# Tuning a nanobody against an ArsR family regulator

The target is a bacterial transcriptional regulator of the ArsR family, and the binder is a nanobody, numbered sequentially along its chain.

Target sequence: MEEIFRALSSNIRLKILEYIADESRTVSDIVKRFSLTQPTISHHLKVLKKVGLIVERRYKKWVYYGLNHELFDNVKGFLEKLFKKGR

Starting nanobody: QVQLVESGGGLVQAGGSLRLSCAASERIYGGVLMGWFRQAPGKEREFVAAIKWSDGSTDYADSVKGRFTISRDNNKNTISLQMNSLKPEDTAVYYCAALRFPGDPDNPDDYYHWGQGTQVTVSS

Here is the predicted structure of the unmutated complex.
């Protein structure tokens, strides 16, 4: 859980997650959206992927990034426990 | 909802050429793949070629590499398939497709939009 929140601790990574939430997108799509360099975007994607927040899907020669909804459900569950007092 | 209309099919002698076109009813954006699939009688629909709208990158089935060229025209919201050195084995109904991928890539609900198809017949 700590590494997940550390990965979320970045304005650009949060915006990347928002951008790919409705549709999976390639690196070139994300680069164009944020006007950052490809190595910079690739670094942020690597950080998110390492903790499992995003997943790859390959179609032909293209690689698409989308959310790991199962992992995000776990994060939501953790946050909900913080607001539920008592047992 | 996008609608796709194919044109340019017909009858051609082996070794000949045809150019297929596909017009989309809505403006095509960024991450959409557009492409061509084909289905011969008694066979499953197979991938032919695709182009990524945002960057123009392409991929082709091995059976058509070097003979077919996919291209896009952003101004006309169209893709085209130039088919050269046609063979009887290329005989099929050719379908234009627009493909989008969901934000949850483990979800099997890929977004595929299909045209009605155009017949290509290559006589020996």
């Amino acid at each position: 859980m700590e590494e997940i929140f550390r990965a979320l601790s970045s304005n650009i990574r949060l915006k990347i997650l928002e951008y790919i939430a409705d549709e999976s997108r390639t690196v070139s799509d994300i680069v164009k959206r944020f006007s950052l360099t490809q190595p910079t975007i690739s670094h942020h994607l690597k950080v998110l992927k390492k903790v499992g927040l995003i997943v790859e899907r390959r179609y032909k020669k293209w690689v698409y990034y989308g959310l790991n909804h199962e992992l995000f459900d776990n994060v939501k569950g953790f946050l909900e426990k913080l607001f539920k007092k008592g047992r | 909802q996008v609608q796709l209309v194919e044109s340019g099919g017909g009858l051609v002698q082996a070794g000949g050429s045809l150019r297929l076109s596909c017009a989309a009813s809505e403006r095509i954006y960024g991450g959409v793949l557009m492409g061509w699939f084909r289905q011969a009688p008694g066979k499953e629909r197979e991938f032919v070629a695709a182009i990524k709208w945002s960057d123009g990158s392409t991929d082709y089935a091995d059976s058509v590499k070097g003979r077919f060229t996919i291209s896009r025209d952003n101004n006309k919201n169209t893709i085209s398939l130039q088919m050269n050195s046609l063979k009887p084995e290329d005989t099929a109904v050719y379908y234009c497709a627009a493909l989008r991928f969901p934000g949850d890539p483990d979800n099997p609900d890929d977004y595929y939009h299909w045209g009605q198809g155009t017949q290509v017949t290559v006589s020996s």

The nanobody rests its CDR2 against the target's Trp62, Ser28 and Asp29. Its CDR3 lies across the strands bearing target Arg57, Tyr59 and Tyr64 and reaches the loop from Asp22 to Ser24. Every structure and every effect on binding here comes from computation, not experiment. Each mutant is made from the baseline, the best design so far, and compared with it.

## 1. Gly31 to Glu

Gly31, in the binder's CDR1, hydrogen-bonds through its backbone to target Tyr64. The swap is predicted to destabilize the complex. The glutamate forms a salt bridge with target Arg25 but sits near Glu23, and CDR3 loses contacts with target Leu67 and Val55. A long, charged side chain probably fits poorly among these mixed charges.

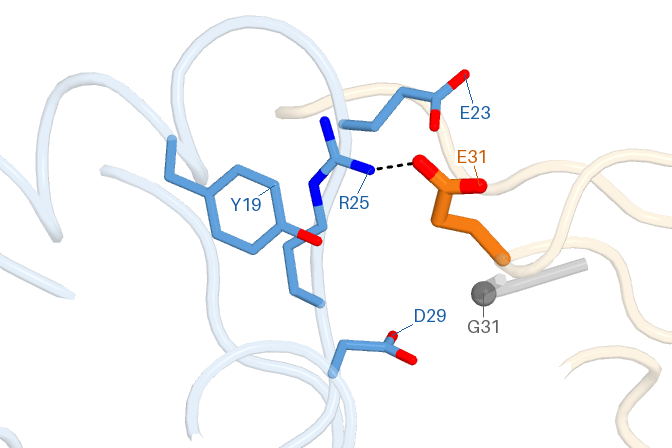
Gly31 to Glu near target Glu23 and Arg25, with the old residue gray, the new one orange and the target blue. Throughout, dashed lines are the polar contacts of just the one model drawn; the text goes by what most predictions agree on, which may be fewer bonds.

## 2. Ala50 to Tyr and Asp55 to Ala

In CDR2, Ala50 lies against target Trp62 and Asp55 hydrogen-bonds to Ser28. According to the prediction, this mutant is far worse at holding the target. No reliable placement emerges. Crowding at Trp62, the missing hydrogen bond or both could be responsible.

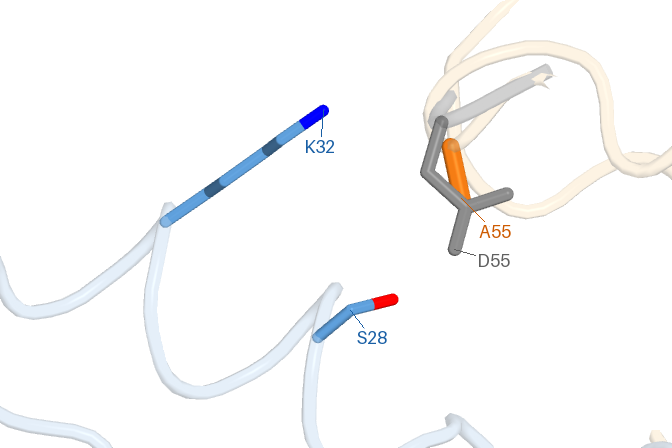
Asp55 to Ala, overlaid on the baseline pose beside target Ser28 and Lys32.

## 3. Phe101 to Leu

Phe101, in CDR3, pairs its backbone with that of target Ser24 and nestles against Arg57, Tyr59 and Tyr64. After the swap, the binder is expected to hold on far more loosely. The model cannot dock it with confidence. Leucine is still hydrophobic, so the site seems to need the broad, flat ring.

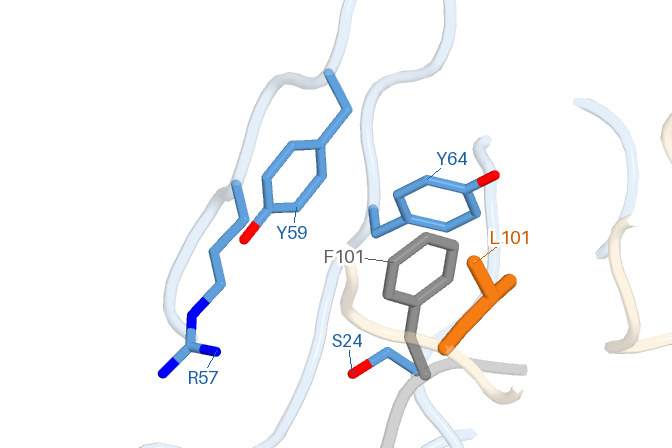
Phe101 to Leu among target Ser24, Arg57, Tyr59 and Tyr64.

## 4. Ile51 to Met and Ser57 to Trp

In CDR2, Ile51 only grazes target Trp62, while Ser57 rests on it and hydrogen-bonds to it. Together the swaps sharply reduce modelled binding. The docking becomes uncertain. Replacing a snug serine with something so bulky is a plausible cause, though the methionine may contribute.

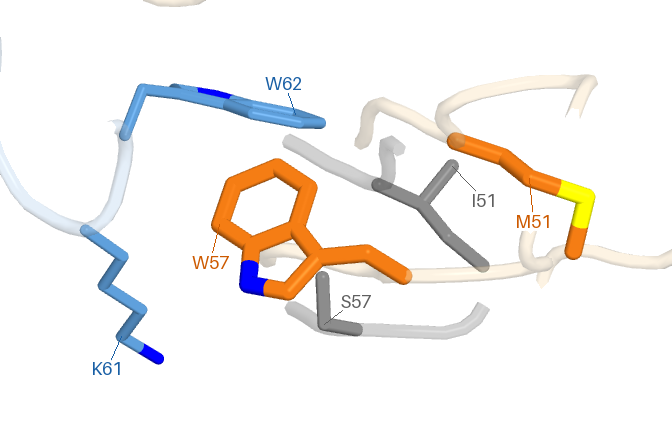
Ile51 to Met and Ser57 to Trp near target Lys61 and Trp62.

## 5. Leu99 to Ile

Leu99, in CDR3, leans on target Tyr59. This mutant comes out as a likely tighter binder and becomes the baseline. Isoleucine touches the same tyrosine, so the contacts don't explain the gain. Its branch nearer the backbone may steady the loop.

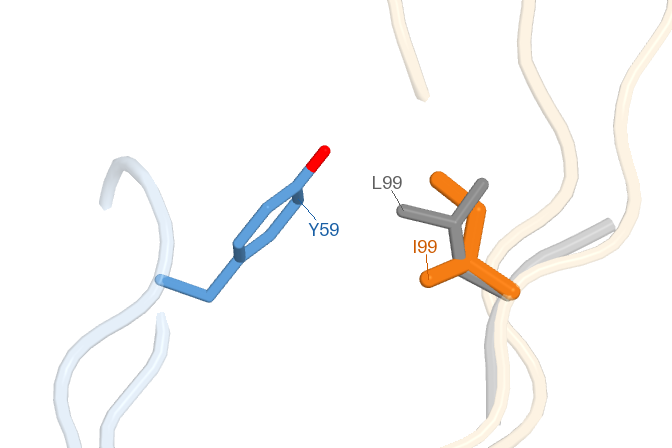
Leu99 to Ile beside target Tyr59.

## 6. Gly103 to Met and Asp110 to Thr

In the new baseline, the backbone of Gly103 hydrogen-bonds to target Asp22 and His69, and Asp110 lies against Tyr59. The swaps leave the computed stability about unchanged, and neither is kept. Methionine retains the Asp22 bond and settles against target Ala21 through Ser24, Gly66 and Leu67, while threonine stays on Tyr59. There appears to be room at 103, although the two effects could be cancelling.

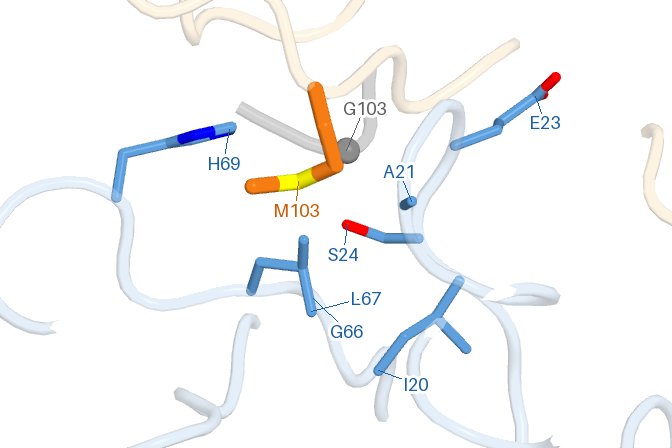
Gly103 to Met among target Ala21, Ser24, Gly66, Leu67 and His69.

## 7. Arg100 to Ser and Asp106 to Glu

In CDR3, Arg100 forms a salt bridge with target Glu23, and Asp106 has no lasting partner on the target. The prediction makes this mutant worse at holding on. Neither new residue keeps a steady contact, and in CDR2, Lys52 gains a hydrogen bond to target Thr26 while Asp55 loses its bond to Ser28. Giving up the Glu23 contact is the likeliest cost, though it is not tested alone.

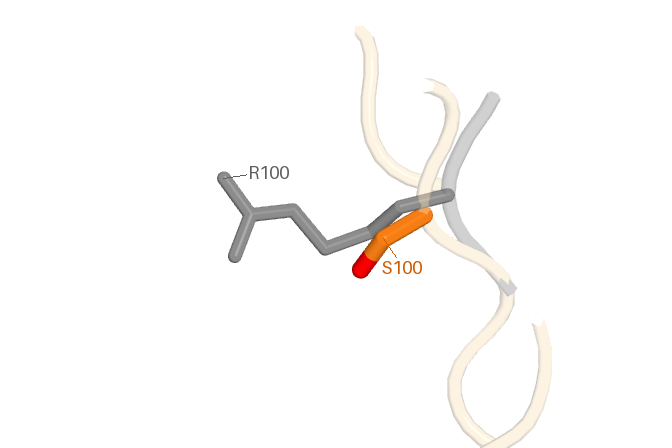
Arg100 to Ser, with the old binder overlaid on the new pose and no target residue near enough to draw.

## 8. Leu33 to Ile

Leu33, in CDR1, sits against target Tyr59 and Trp62. With isoleucine, the binder is predicted to grip more loosely. Yet the new residue keeps those partners and adds Tyr64, and binder Tyr29 picks up target Glu23. The contacts don't account for the loss, and the swap that helps at 99 does not transfer here.

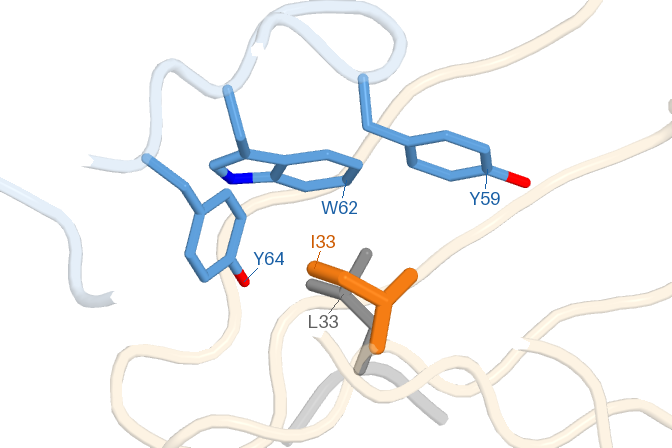
Leu33 to Ile against target Tyr59, Trp62 and Tyr64.

## 9. Tyr112 to Asp

Tyr112, late in CDR3, hydrogen-bonds to target Tyr59. The swap greatly reduces predicted binding. No trustworthy arrangement is found. A short, charged side chain presumably cannot stand in for an aromatic one beside that tyrosine.

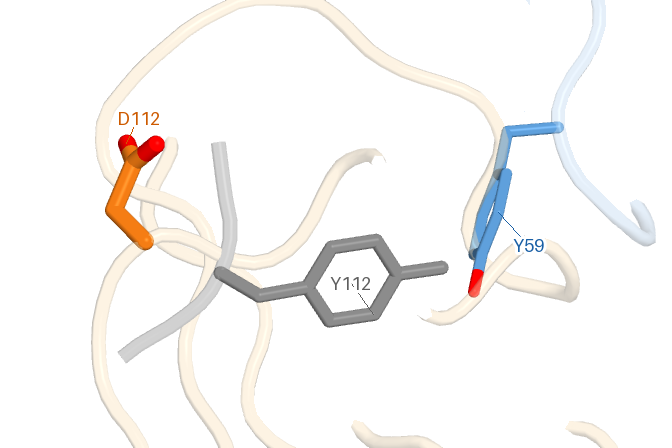
Tyr112 to Asp, overlaid on the baseline pose beside target Tyr59.

## 10. Pro102 to Thr and Tyr112 to Trp

The backbone of binder Pro102 hydrogen-bonds to target Ser24, and Tyr112 bonds to Tyr59. This mutant is modelled as on par with the baseline, which stays. Threonine only brushes the target, while tryptophan lies against Tyr59. Contacts shuffle elsewhere: binder Gly31 gains a bond to target Glu23, for example, and Gly103 loses its bond to Asp22. A large ring at 112 may matter more than the hydroxyl.

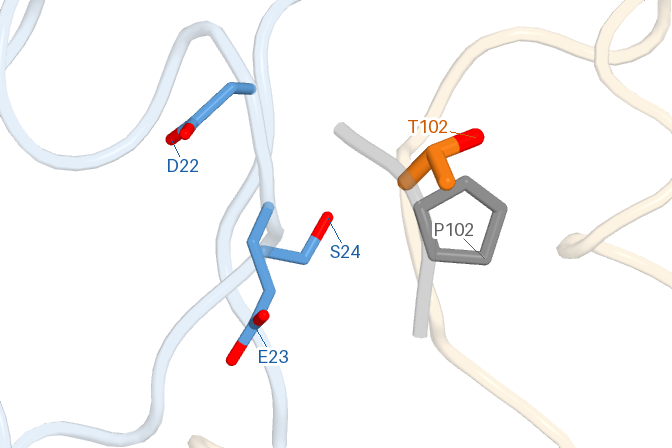
Pro102 to Thr near target Asp22, Glu23 and Ser24.

## 11. Gly31 to Arg

In this baseline, binder Gly31 just skims target Asp29 and Tyr64. Arginine is predicted to destabilize the complex. It mirrors the earlier glutamate, forming a salt bridge with target Glu23 while approaching the like charge of Arg25. Either charge meets a repelling neighbor, which may be why glycine fares better.

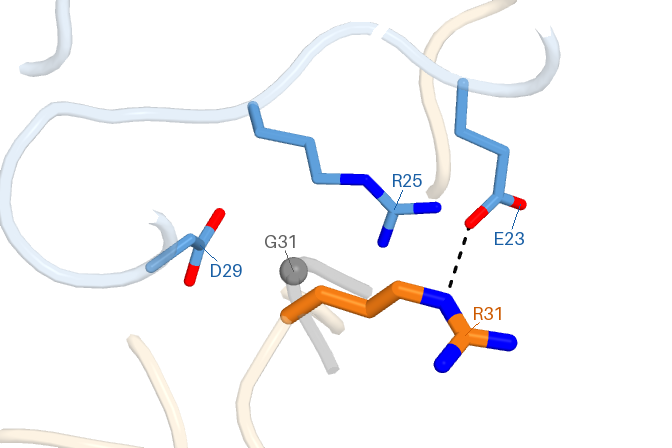
Gly31 to Arg near target Glu23, Arg25 and Asp29.

## 12. Lys52 to Trp

Lys52, in CDR2, runs against target Thr26 and Trp62 and forms a salt bridge with Asp29. By the prediction, tryptophan makes the binder far worse at holding the target. The model gives no dependable pose. A rigid, neutral ring cannot supply the salt bridge and probably crowds a space suited to a slender chain.

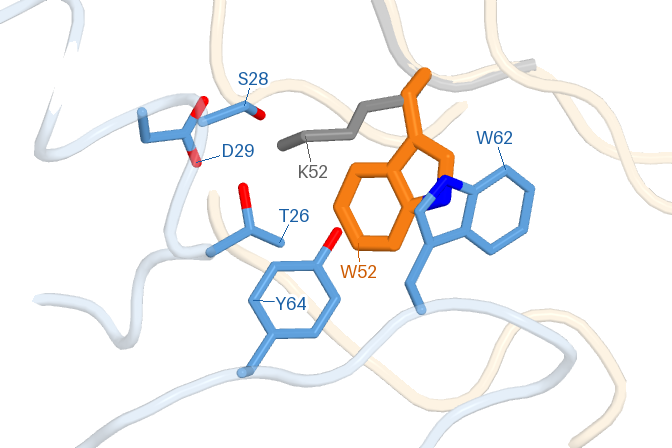
Lys52 to Trp, overlaid on the baseline pose near target Thr26, Asp29 and Trp62.

## 13. Gly103 to Gln and Tyr111 to Ile

Binder Gly103 makes backbone hydrogen bonds to target Asp22 and His69, while Tyr111 has no consistent contact. After these swaps, the binder is expected to hold on more tightly, and both join Ile99 in the baseline. Glutamine keeps the Asp22 bond, fits against target Ala21 through Glu23 and Gly66, and hydrogen-bonds to Ser24, His69 and the Leu67 backbone. Isoleucine reaches target Tyr59. An amide can satisfy polar groups that methionine mainly covers, but either swap could carry the gain.

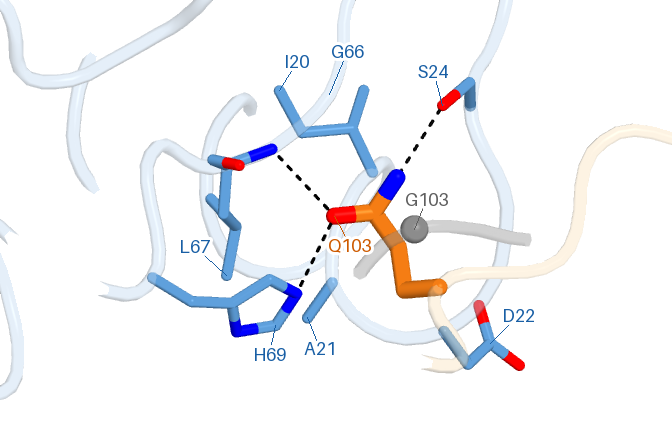
Gly103 to Gln among target Asp22, Ser24, Leu67 and His69.

## 14. Arg100 to Gly and Phe101 to Asp

Binder Arg100 now rests against target Glu23, and Phe101 still engages Ser24, Arg57, Tyr59 and Tyr64. The pair cuts computed binding severely. Neither replacement stays in touch with the target, and binder Gln103 loses its hold on Asp22. Losing the ring could be enough, judging by the leucine mutant, though glycine may also slacken the loop.

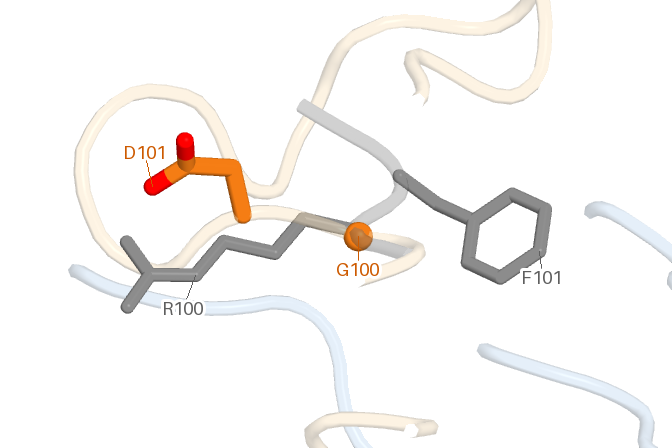
Arg100 to Gly and Phe101 to Asp, with the old binder overlaid on the new pose and no target residue near enough to draw.

## 15. Pro102 to Arg

Binder Pro102 now makes only glancing contact with target Asp22 and Glu23. The mutant is predicted to be level with the baseline and is not kept. Arginine is just as peripheral, forming no salt bridge despite the nearby acids. The side chain here seems to matter little.

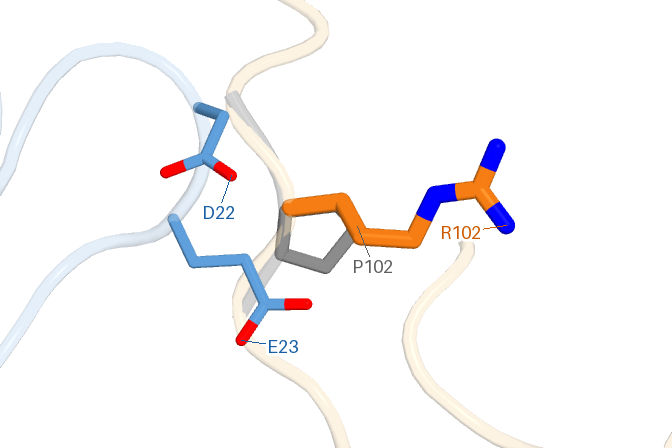
Pro102 to Arg near target Asp22 and Glu23.

## 16. Ser57 to Arg and Phe101 to Val

Binder Ser57 hydrogen-bonds to target Trp62, and Phe101 holds its place against Ser24, Arg57, Tyr59 and Tyr64. The swaps are predicted to destabilize the complex greatly. The new arginine comes close to the like-charged target Lys61. Valine keeps the phenylalanine's partners but presumably covers them less well, and binder Gln103 lets go of target Ala21 and Asp22. Either swap could be to blame.

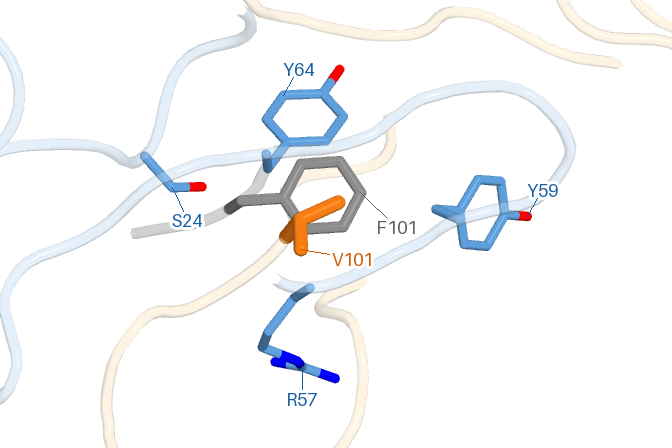
Phe101 to Val among target Ser24, Arg57, Tyr59 and Tyr64.

## What this target wants

The best design carries Leu99 to Ile, Gly103 to Gln and Tyr111 to Ile. It is predicted to bind better than the start, with moderate confidence in the modelled interface.

Final nanobody: QVQLVESGGGLVQAGGSLRLSCAASERIYGGVLMGWFRQAPGKEREFVAAIKWSDGSTDYADSVKGRFTISRDNNKNTISLQMNSLKPEDTAVYYCAAIRFPQDPDNPDDIYHWGQGTQVTVSS

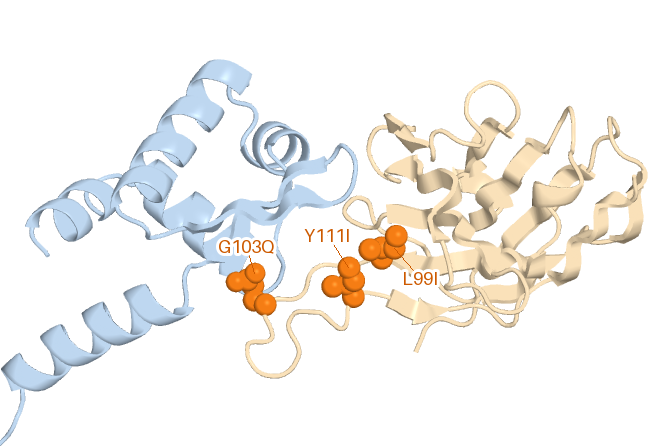
The final complex, with the target pale blue, the binder pale orange and the changed side chains as orange spheres.

The predictions favor hydrophobic cover over the target's aromatic strands: phenylalanine at binder position 101, leucine at 33, isoleucine at 99 and a large ring at 112, all touching target Tyr59. Isoleucine at 111 joins them, and glutamine at 103 hydrogen-bonds around target Ser24, Leu67 and His69, though these two are favored only as a pair.

In CDR2, the models favor Lys52 reaching target Asp29. On evidence from paired swaps, they also favor keeping Ala50 and Ser57 small against Trp62, Asp55 bonded to Ser28, and CDR3's Arg100 beside Glu23. Binder position 102 looks tolerant.

The predictions argue against either charge at binder position 31, bulk beside target Trp62, and smaller replacements for the rings at 101 and 112. Extra contacts alone do not assure a better predicted grip.